# Fitting an antibody to a CDGSH-type zinc finger protein

An arginine in a loop of the target, a zinc finger CDGSH-type domain-containing protein from Bacteroidota, met both chains of the starting antibody Fv. Acidic side chains from VH and VL paired with its charge, and a phenylalanine lay against it. All structures and binding effects described here were predicted by computation, not measured in a laboratory.

Target sequence: MSKTKLTINDNGSVKIEGDFEIVDKQGNAYGLQGRTVLSICRCGLSNNKPFCDGSHRGHFEHEAVAFDLPPKKV

Starting antibody: VH: QVQLQQWGAGLLKPSETLSLTCAVYGGLSSKDYWSWIRQPPGKGLEWIGEINRSGSTNYNPSLKSRVTMSVDTSKNQFSLKVSSVTAADTAVYFCARFNYKNLGLDVWGKGTTVTVSS VL: QSVLTQPPSASGTPGQRVSISCSGSSSLIELSLVWWYQQLPGTAPKLLIFKNDQRPSGVPDRFSGSKSGTSASLAISGLRSEDEADYYCAAFDVNDESDVFGTGTKVTVL

In silico complex, binder last:
């Protein structure tokens, strides 16, 4: 079994690798056509939303540095 | 209006580090990417990598372990280093601008011939 | 790994139409954008087509780009002797965040 990995790219997309499902807000699955590697738009400019088409280049700035979220409260 | 001028050592021995510099007349715009491309004799173009003004890089996965790019914002220059060169690194090396409006590599340097002796 | 494949050569006589194919993976062509570059002998490449089918200012409209599925195409209509050059497609691999050049096509004008 493989862990699904999400990589947040500087100035760019979220790369997803592994076994995953992508659904809309109604719970309907996007047809991934057997793809196990996909990239998700973060810039809002893709012509194939939610999927990346490279339109982020020069239009989106984010230095992605991992950090800890606050501890979960119960 | 943007012009690129490039320089660096043209003759290297195996295992040396290739070092090239490109000056950007017209300024290092913050939205563009600044690229290196090479072309071995009689062969096609190979994209090496890109860097933006803030120093963020993307590299050709097949070269990534040997490639380092840097930017000097005070001089409007960006640079390429390729470590552990072999005869396979003999090529004409071009610097170029990737225009942020998705116009592609629209400004190119004239090229620098690098030869790695055998 | 990521490869954009082009025919090594193409030829035509003045006035003819020549087409050059460019094929690659889904992440390079189907899901992404394609560029075309012209390289005249002894010179640096020149941007010919951007974003699949758009021409920069100064590029004649006899150059056209198209894309369908995992294949892109450059067409040169009304072929002229000055079109004798090497032509490269290029694409941005959306999964690797990297540009890839095609293998190149030498166009000869007979």
């Amino acid at each position: 079994m493989s862990k699904t990995k999400l990589t947040i790219n500087d100035n760019g997309s979220v790369k997803i690798e592994g076994d995953f499902e992508i659904v809309d807000k109604q719970g309907n699955a996007y047809g991934l056509q057997g793809r196990t590697v996909l990239s998700i738009c973060r810039c809002g400019l893709s012509n194939n939303k939610p999927f990346c088409d490279g339109s982020h280049r020069g239009h989106f700035e984010h230095e992605a540095v991992a950090f800890d979220l606050p501890p979960k409260k119960v | 209006q943007v012009q690129l001028q490039q320089w660096g050592a043209g003759l290297l021995k195996p295992s040396e580090t290739l070092s090239l510099t490109c000056a950007v007349y017209g300024g290092l715009s913050s939205k563009d990417y600044w690229s290196w491309i090479r072309q071995p004799p009689g062969k096609g173009l190979e994209w090496i990598g890109e860097i933006n003004r803030s120093g963020s890089t993307n590299y050709n996965p097949s070269l990534k372990s040997r490639v380092t790019m840097s930017v000097d914002t005070s001089k409007n220059q960006f640079s390429l280093k390729v470590s552990s060169v072999t005869a396979a690194d003999t090529a004409v090396y071009f610097c170029a601008r990737f225009n942020y409006k998705n116009l592609g590599l629209d400004v190119w340097g004239k090229g620098t011939t690098v030869t790695v002796s055998s | 790994q990521s490869v954009l494949t082009q025919p090594p050569s193409a030829s035509g006589t003045p006035g003819q139409r020549v087409s050059i194919s460019c094929s690659g993976s889904s992440s390079l062509i189907e899901l992404s954008l394609v560029w075309w570059y012209q390289q005249l002998p002894g010179t640096a490449p020149k941007l010919l087509i951007f974003k699949n089918d758009q021409r920069p200012s100064g590029v004649p409209d006899r150059f056209s780009g198209s894309k369908s599925g995992t294949s892109a195409s450059l067409a040169i209509s009304g072929l002229r002797s000055e079109d004798e050059a090497d032509y490269y497609c290029a694409a941005f691999d959306v999964n690797d965040e990297s540009d890839v050049f095609g293998t190149g096509t030498k166009v000869t004008v007979l």

That arginine was Arg57. Numbering is sequential along each chain, and antibody residues carry a VH or VL label, while target residues have none. Each variant was built on the best design so far, called the template.

## 1. VL L33I

VL Leu33, in CDR-L1, only grazed Asp53. Changing it to isoleucine was expected to enhance affinity, and this variant became the template. The new side chain packed against Asp53, perhaps because branching closer to the backbone suited the available space.

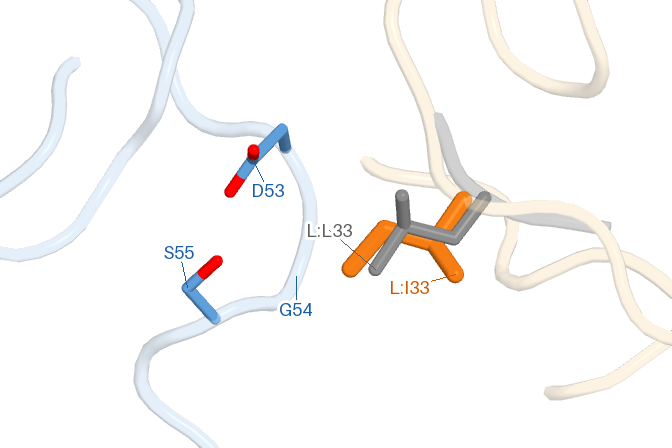
VL L33I near Asp53, Gly54 and Ser55, with the old side chain gray, the new one orange and target residues blue. Dashes in these pictures mark polar contacts in a single prediction; some don't hold up in repeat predictions, and the text doesn't count them.

## 2. VH S54R/N102I and VL L31F

VH Ser54 and VH Asn102 had no lasting target contacts, while VL Leu31 brushed Arg35, Asn48, Cys52 and Asp53. Together the mutations were expected to enhance affinity, and all were carried forward.

VH Arg54 formed a salt bridge with Glu61, and VL Phe31 settled against Arg35 and Leu38. VH Ile102 stayed unengaged, and VL Ile33 lost its packing. Either the charge pair or the broad ring could have explained the gain.

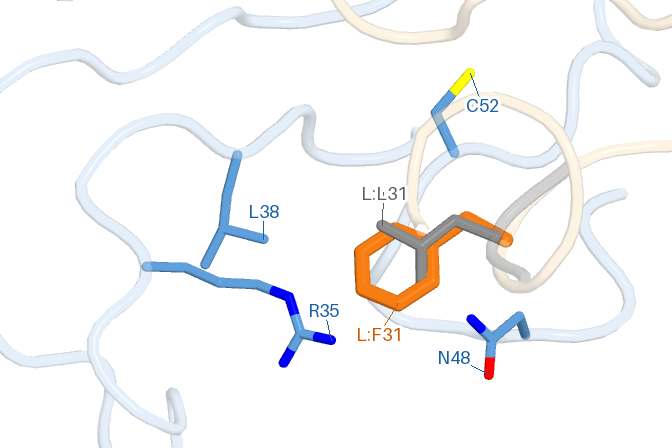
VL L31F beside Arg35, Leu38, Asn48 and Cys52.

## 3. VH Y100N and VL F92I

VH Tyr100 rested on Gly58 and His59, and VL Phe92 on Gly54, His56 and Arg57. Replacing both rings was expected to reduce affinity.

VH Asn100 kept the backbone hydrogen bond to His59 and added a bond to Gly58, but stopped packing against His59. VL Ile92 no longer reached His56. Losing aromatic contact with the histidines may have outweighed contacts gained elsewhere.

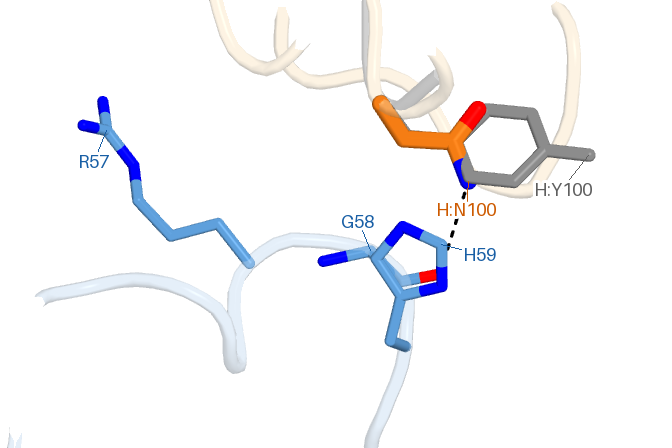
VH Y100N with Arg57, Gly58 and His59.

## 4. VL S32K/F92V/E97H

VL Ser32 skimmed Asp53, VL Phe92 covered the Arg57 loop, and VL Glu97 touched Asn9 and hydrogen-bonded to Ser13 and His56. This combination was expected to reduce affinity sharply.

VL Lys32 packed against Asp53 and VL His97 retained the Ser13 bond, but VL Val92 hardly reached the loop. The salt bridge between VL Glu30 and Arg35 also disappeared. Lost packing was a plausible cause, though no mutation was isolated.

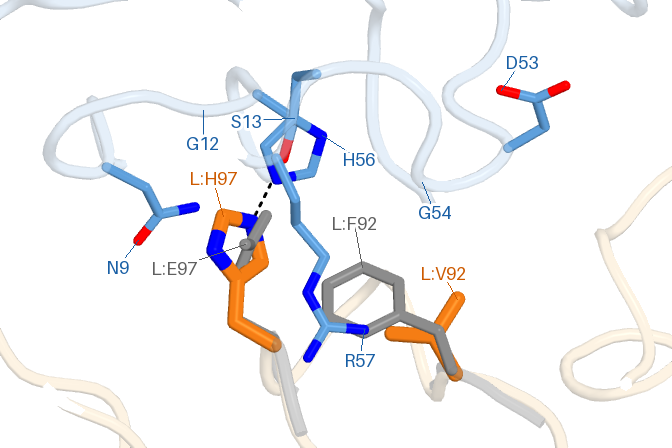
VL F92V/E97H among target residues including Asn9, Ser13, His56 and Arg57.

## 5. VL S32G

VL Ser32 had only a glancing contact with Asp53. With glycine there, affinity was expected to stay about the same, so the template kept serine. The contact remained faint, suggesting that the hydroxyl contributed little.

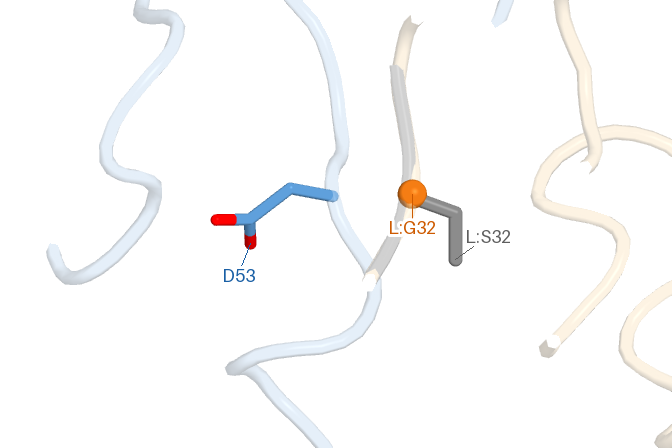
VL S32G next to Asp53.

## 6. VH R54D and VL S32H/D99L

VH Arg54 paired with Glu61 and VL Asp99 with Arg57, while VL Ser32 lay at the edge of Asp53. A large reduction in affinity was expected.

Both salt bridges vanished, as did that of VL Glu30, and VL His32 remained peripheral. Leucine could not balance the charge of Arg57, and aspartate may have been repelled by Glu61.

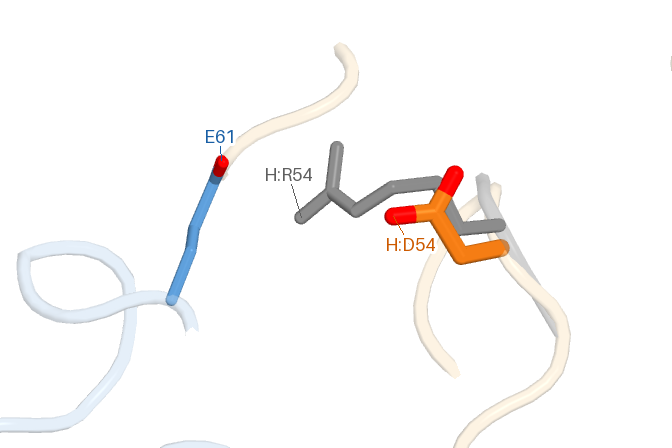
VH R54D and Glu61.

## 7. VL I33Q/F92Y

VL Ile33 lightly touched Asp53 and Ser55, and VL Phe92 lay against Gly54, His56 and Arg57. The pair of mutations was expected to enhance affinity and entered the template.

VL Tyr92 preserved the ring's packing and added a hydrogen bond to His56, although VL Glu97 lost its bonds to Ser13 and His56. VL Gln33 made no persistent contact, so the tyrosine was the likelier contributor, though it was not tested alone.

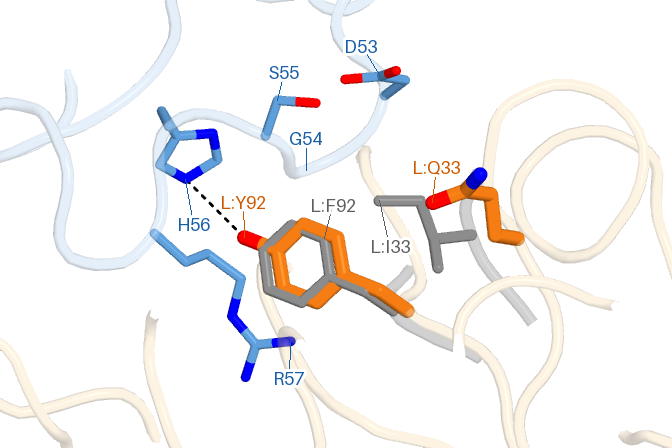
VL I33Q/F92Y along the target loop from Asp53 to Arg57.

## 8. VH L103I

In the template, VH Leu103 of CDR-H3 leaned against Arg57. Its replacement by isoleucine was expected to reduce affinity. The contact disappeared, probably because moving the branch toward the backbone withdrew bulk from the arginine. Equal size did not mean equal fit.

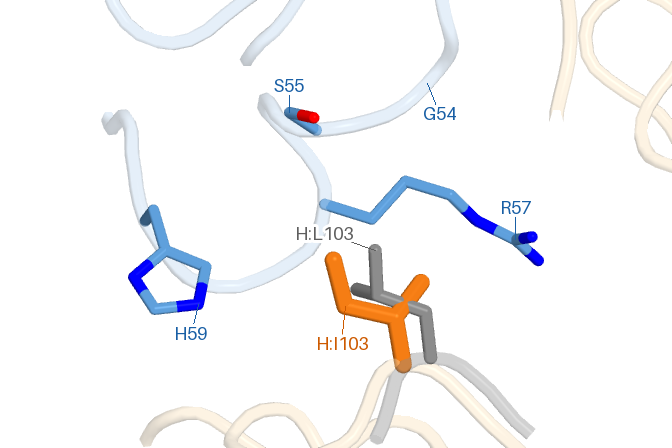
VH L103I near Gly54, Ser55, Arg57 and His59.

## 9. VH F98Q and VL S26W

VH Phe98 packed against Arg57, and VL Ser26 hydrogen-bonded to Arg35. These mutations were expected to reduce affinity.

VH Gln98 scarcely met Arg57. VL Trp26 traded the hydrogen bond for packing against Arg35 and Leu38, while VL Phe31 lost Leu38. The tryptophan may simply have displaced existing contacts, leaving the loss at Arg57 uncompensated.

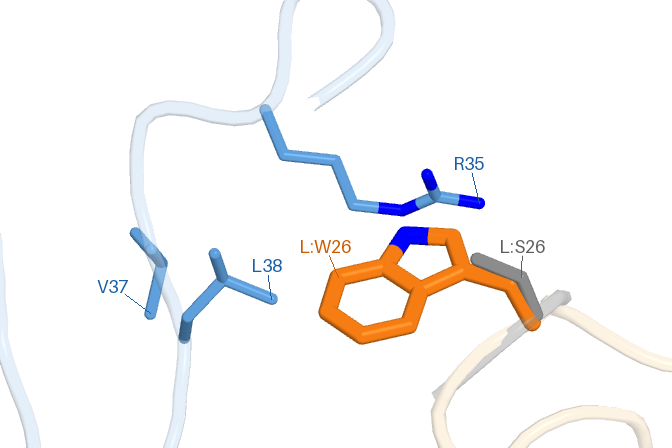
VL S26W beside Arg35, Val37 and Leu38.

## 10. VH R54S and VL F31L/D99E

VH Arg54 and VL Asp99 formed salt bridges with Glu61 and Arg57, respectively, and VL Phe31 contacted Arg35, Leu38 and Phe51. Reduced affinity was expected for this variant.

VH Ser54 lost Glu61, and VL Leu31 made only light contacts. VL Glu99 still paired with Arg57, but VH Glu50 no longer did. The longer acid may have disturbed that arrangement, adding to the cost of losing the ring.

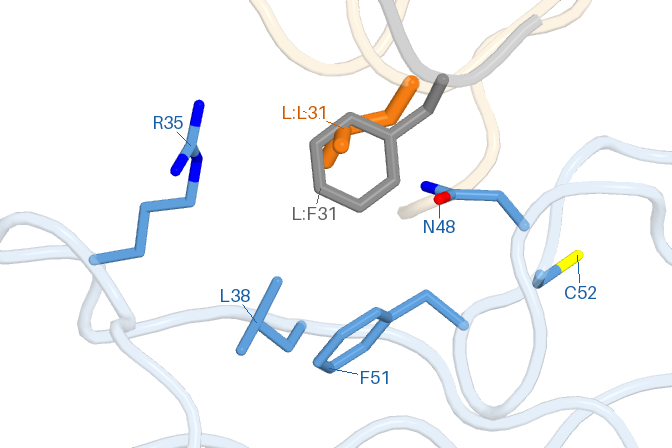
VL F31L with Arg35, Leu38, Asn48, Phe51 and Cys52.

## 11. VH R54F and VL D99P

Here the mutations replaced VH Arg54, the partner of Glu61, and VL Asp99, a partner of Arg57. They were expected to reduce affinity greatly.

VH Phe54 found no stable contact, VL Pro99 only brushed Arg57, and VH Ser56 lost its hydrogen bond to Asn11. Besides removing a charge, proline may have constrained CDR-L3 unfavorably.

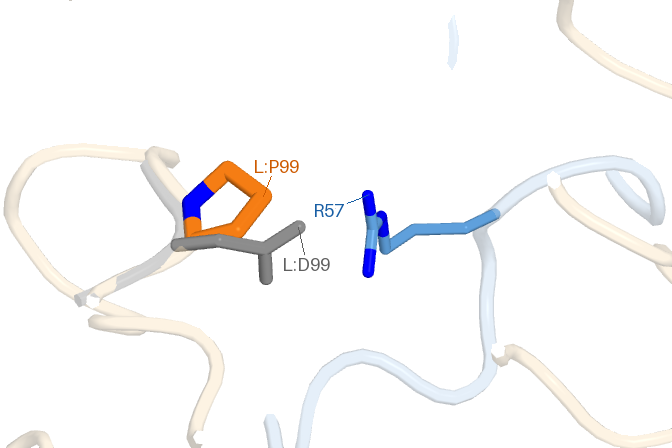
VL D99P next to Arg57.

## 12. VL S26Q/F31W/Y92Q

VL Ser26 bonded to Arg35, VL Phe31 covered Arg35, Leu38 and Phe51, and VL Tyr92 engaged Gly54, His56 and Arg57. The expected result was a steep reduction in affinity.

VL Gln26 kept the bond, but VL Trp31 missed Phe51, VL Gln92 only skimmed its loop, and VL Glu30 lost Arg35. A flexible amide was probably a poor substitute for the tyrosine ring, although tryptophan's bulk may also have hurt.

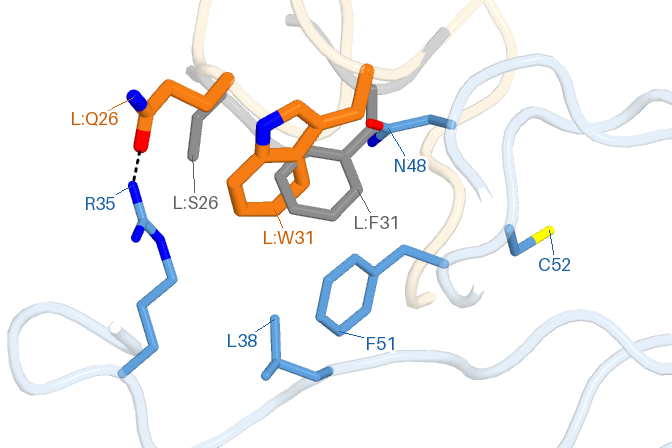
VL S26Q/F31W near Arg35, Leu38, Asn48, Phe51 and Cys52.

## 13. VH R54S

VH Arg54, paired with Glu61, was now mutated alone. Affinity was expected to be essentially unchanged, and the template retained arginine.

Serine made no lasting contact, so the salt bridge apparently added little, perhaps because water solvated those charges about as well. This pointed to the VL mutations as the main cause in variant 10, and indirectly to VL Phe31 in variant 2.

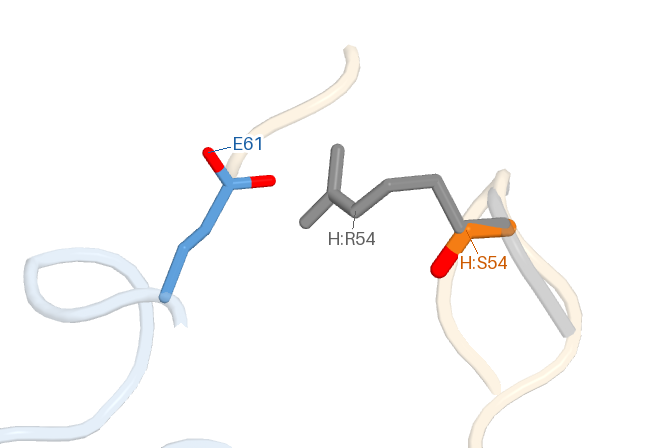
VH R54S and Glu61.

## 14. VH L103T and VL S26Y/F31N

VH Leu103 supported Arg57, VL Ser26 bonded to Arg35, and VL Phe31 lay across Arg35, Leu38 and Phe51. Mutating them together was expected to reduce affinity substantially.

VL Tyr26 and VL Asn31 both hydrogen-bonded to Asn48, and the latter also to the Cys52 backbone. However, VH Thr103 lost Arg57, and the salt bridges to Arg35 and Glu61 broke. The new polar contacts seemingly could not repay these losses and the missing ring.

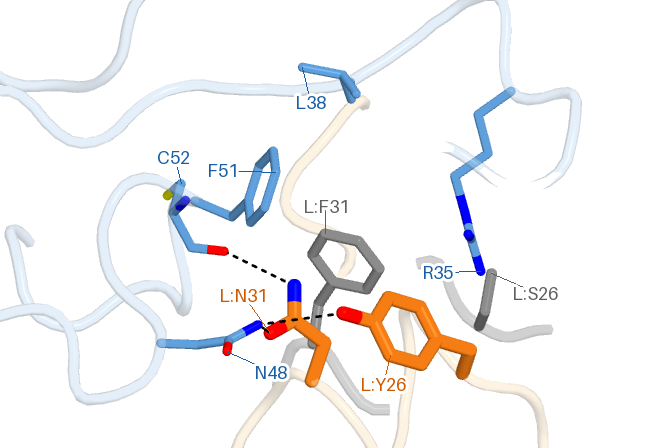
VL S26Y/F31N among Arg35, Leu38, Asn48, Phe51 and Cys52.

## 15. VH F98Y/Y100W

VH Phe98 rested against Arg57, and VH Tyr100 against Gly58 and His59. Enlarging both side chains was expected to reduce affinity.

VH Tyr98 still met Arg57, and VH Trp100 held His59 but lost Gly58. That loss, or a poorly accommodated hydroxyl on VH Tyr98, may have mattered, but the contacts did not settle the cause.

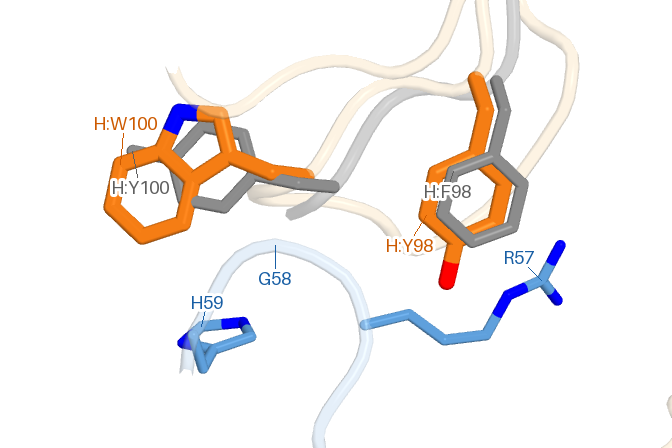
VH F98Y/Y100W beside Arg57, Gly58 and His59.

## What this target wanted

Variant 7 was the best design, with a confidently modelled interface and predicted affinity far above that of the start. It carried VH S54R/N102I and VL L31F/L33Q/F92Y.

Final antibody: VH: QVQLQQWGAGLLKPSETLSLTCAVYGGLSSKDYWSWIRQPPGKGLEWIGEINRRGSTNYNPSLKSRVTMSVDTSKNQFSLKVSSVTAADTAVYFCARFNYKILGLDVWGKGTTVTVSS VL: QSVLTQPPSASGTPGQRVSISCSGSSSLIEFSQVWWYQQLPGTAPKLLIFKNDQRPSGVPDRFSGSKSGTSASLAISGLRSEDEADYYCAAYDVNDESDVFGTGTKVTVL

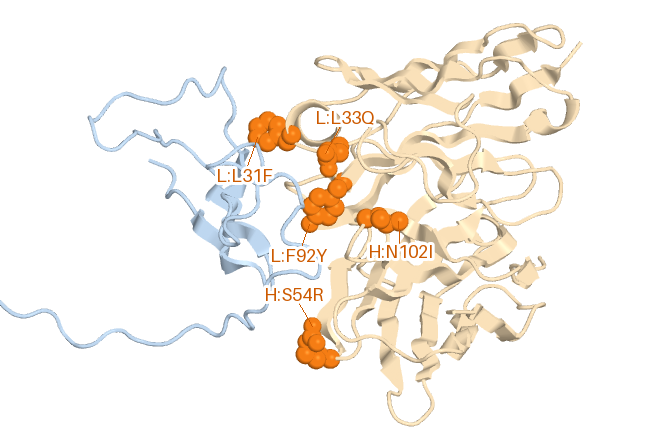
The whole final complex, with the target pale blue, the antibody pale orange and side chains that differ from the start as orange spheres.

The predictions favored surrounding Arg57 with both charge and packing: acids at VH Glu50 and VL Asp99, a ring at VH Phe98, and the particular shape of VH Leu103. They also favored aromatics of moderate size, with VL Tyr92 bonding to His56, VH Tyr100 over Gly58 and His59, and VL Phe31 across Arg35, Leu38 and Phe51. VL Val94 and VL Asn95 supplied backbone hydrogen bonds to the target's strands, but were never varied.

Serine served about as well as arginine at VH position 54, as did glycine in place of serine at VL position 32. Most other preferences were inferred from combined mutations and were less certain. With that caution, the predictions argued against removing or lengthening the acid at VL position 99, putting a beta-branched residue at VH position 103, or exchanging the interface rings for smaller aliphatic or polar side chains, even when new hydrogen bonds formed.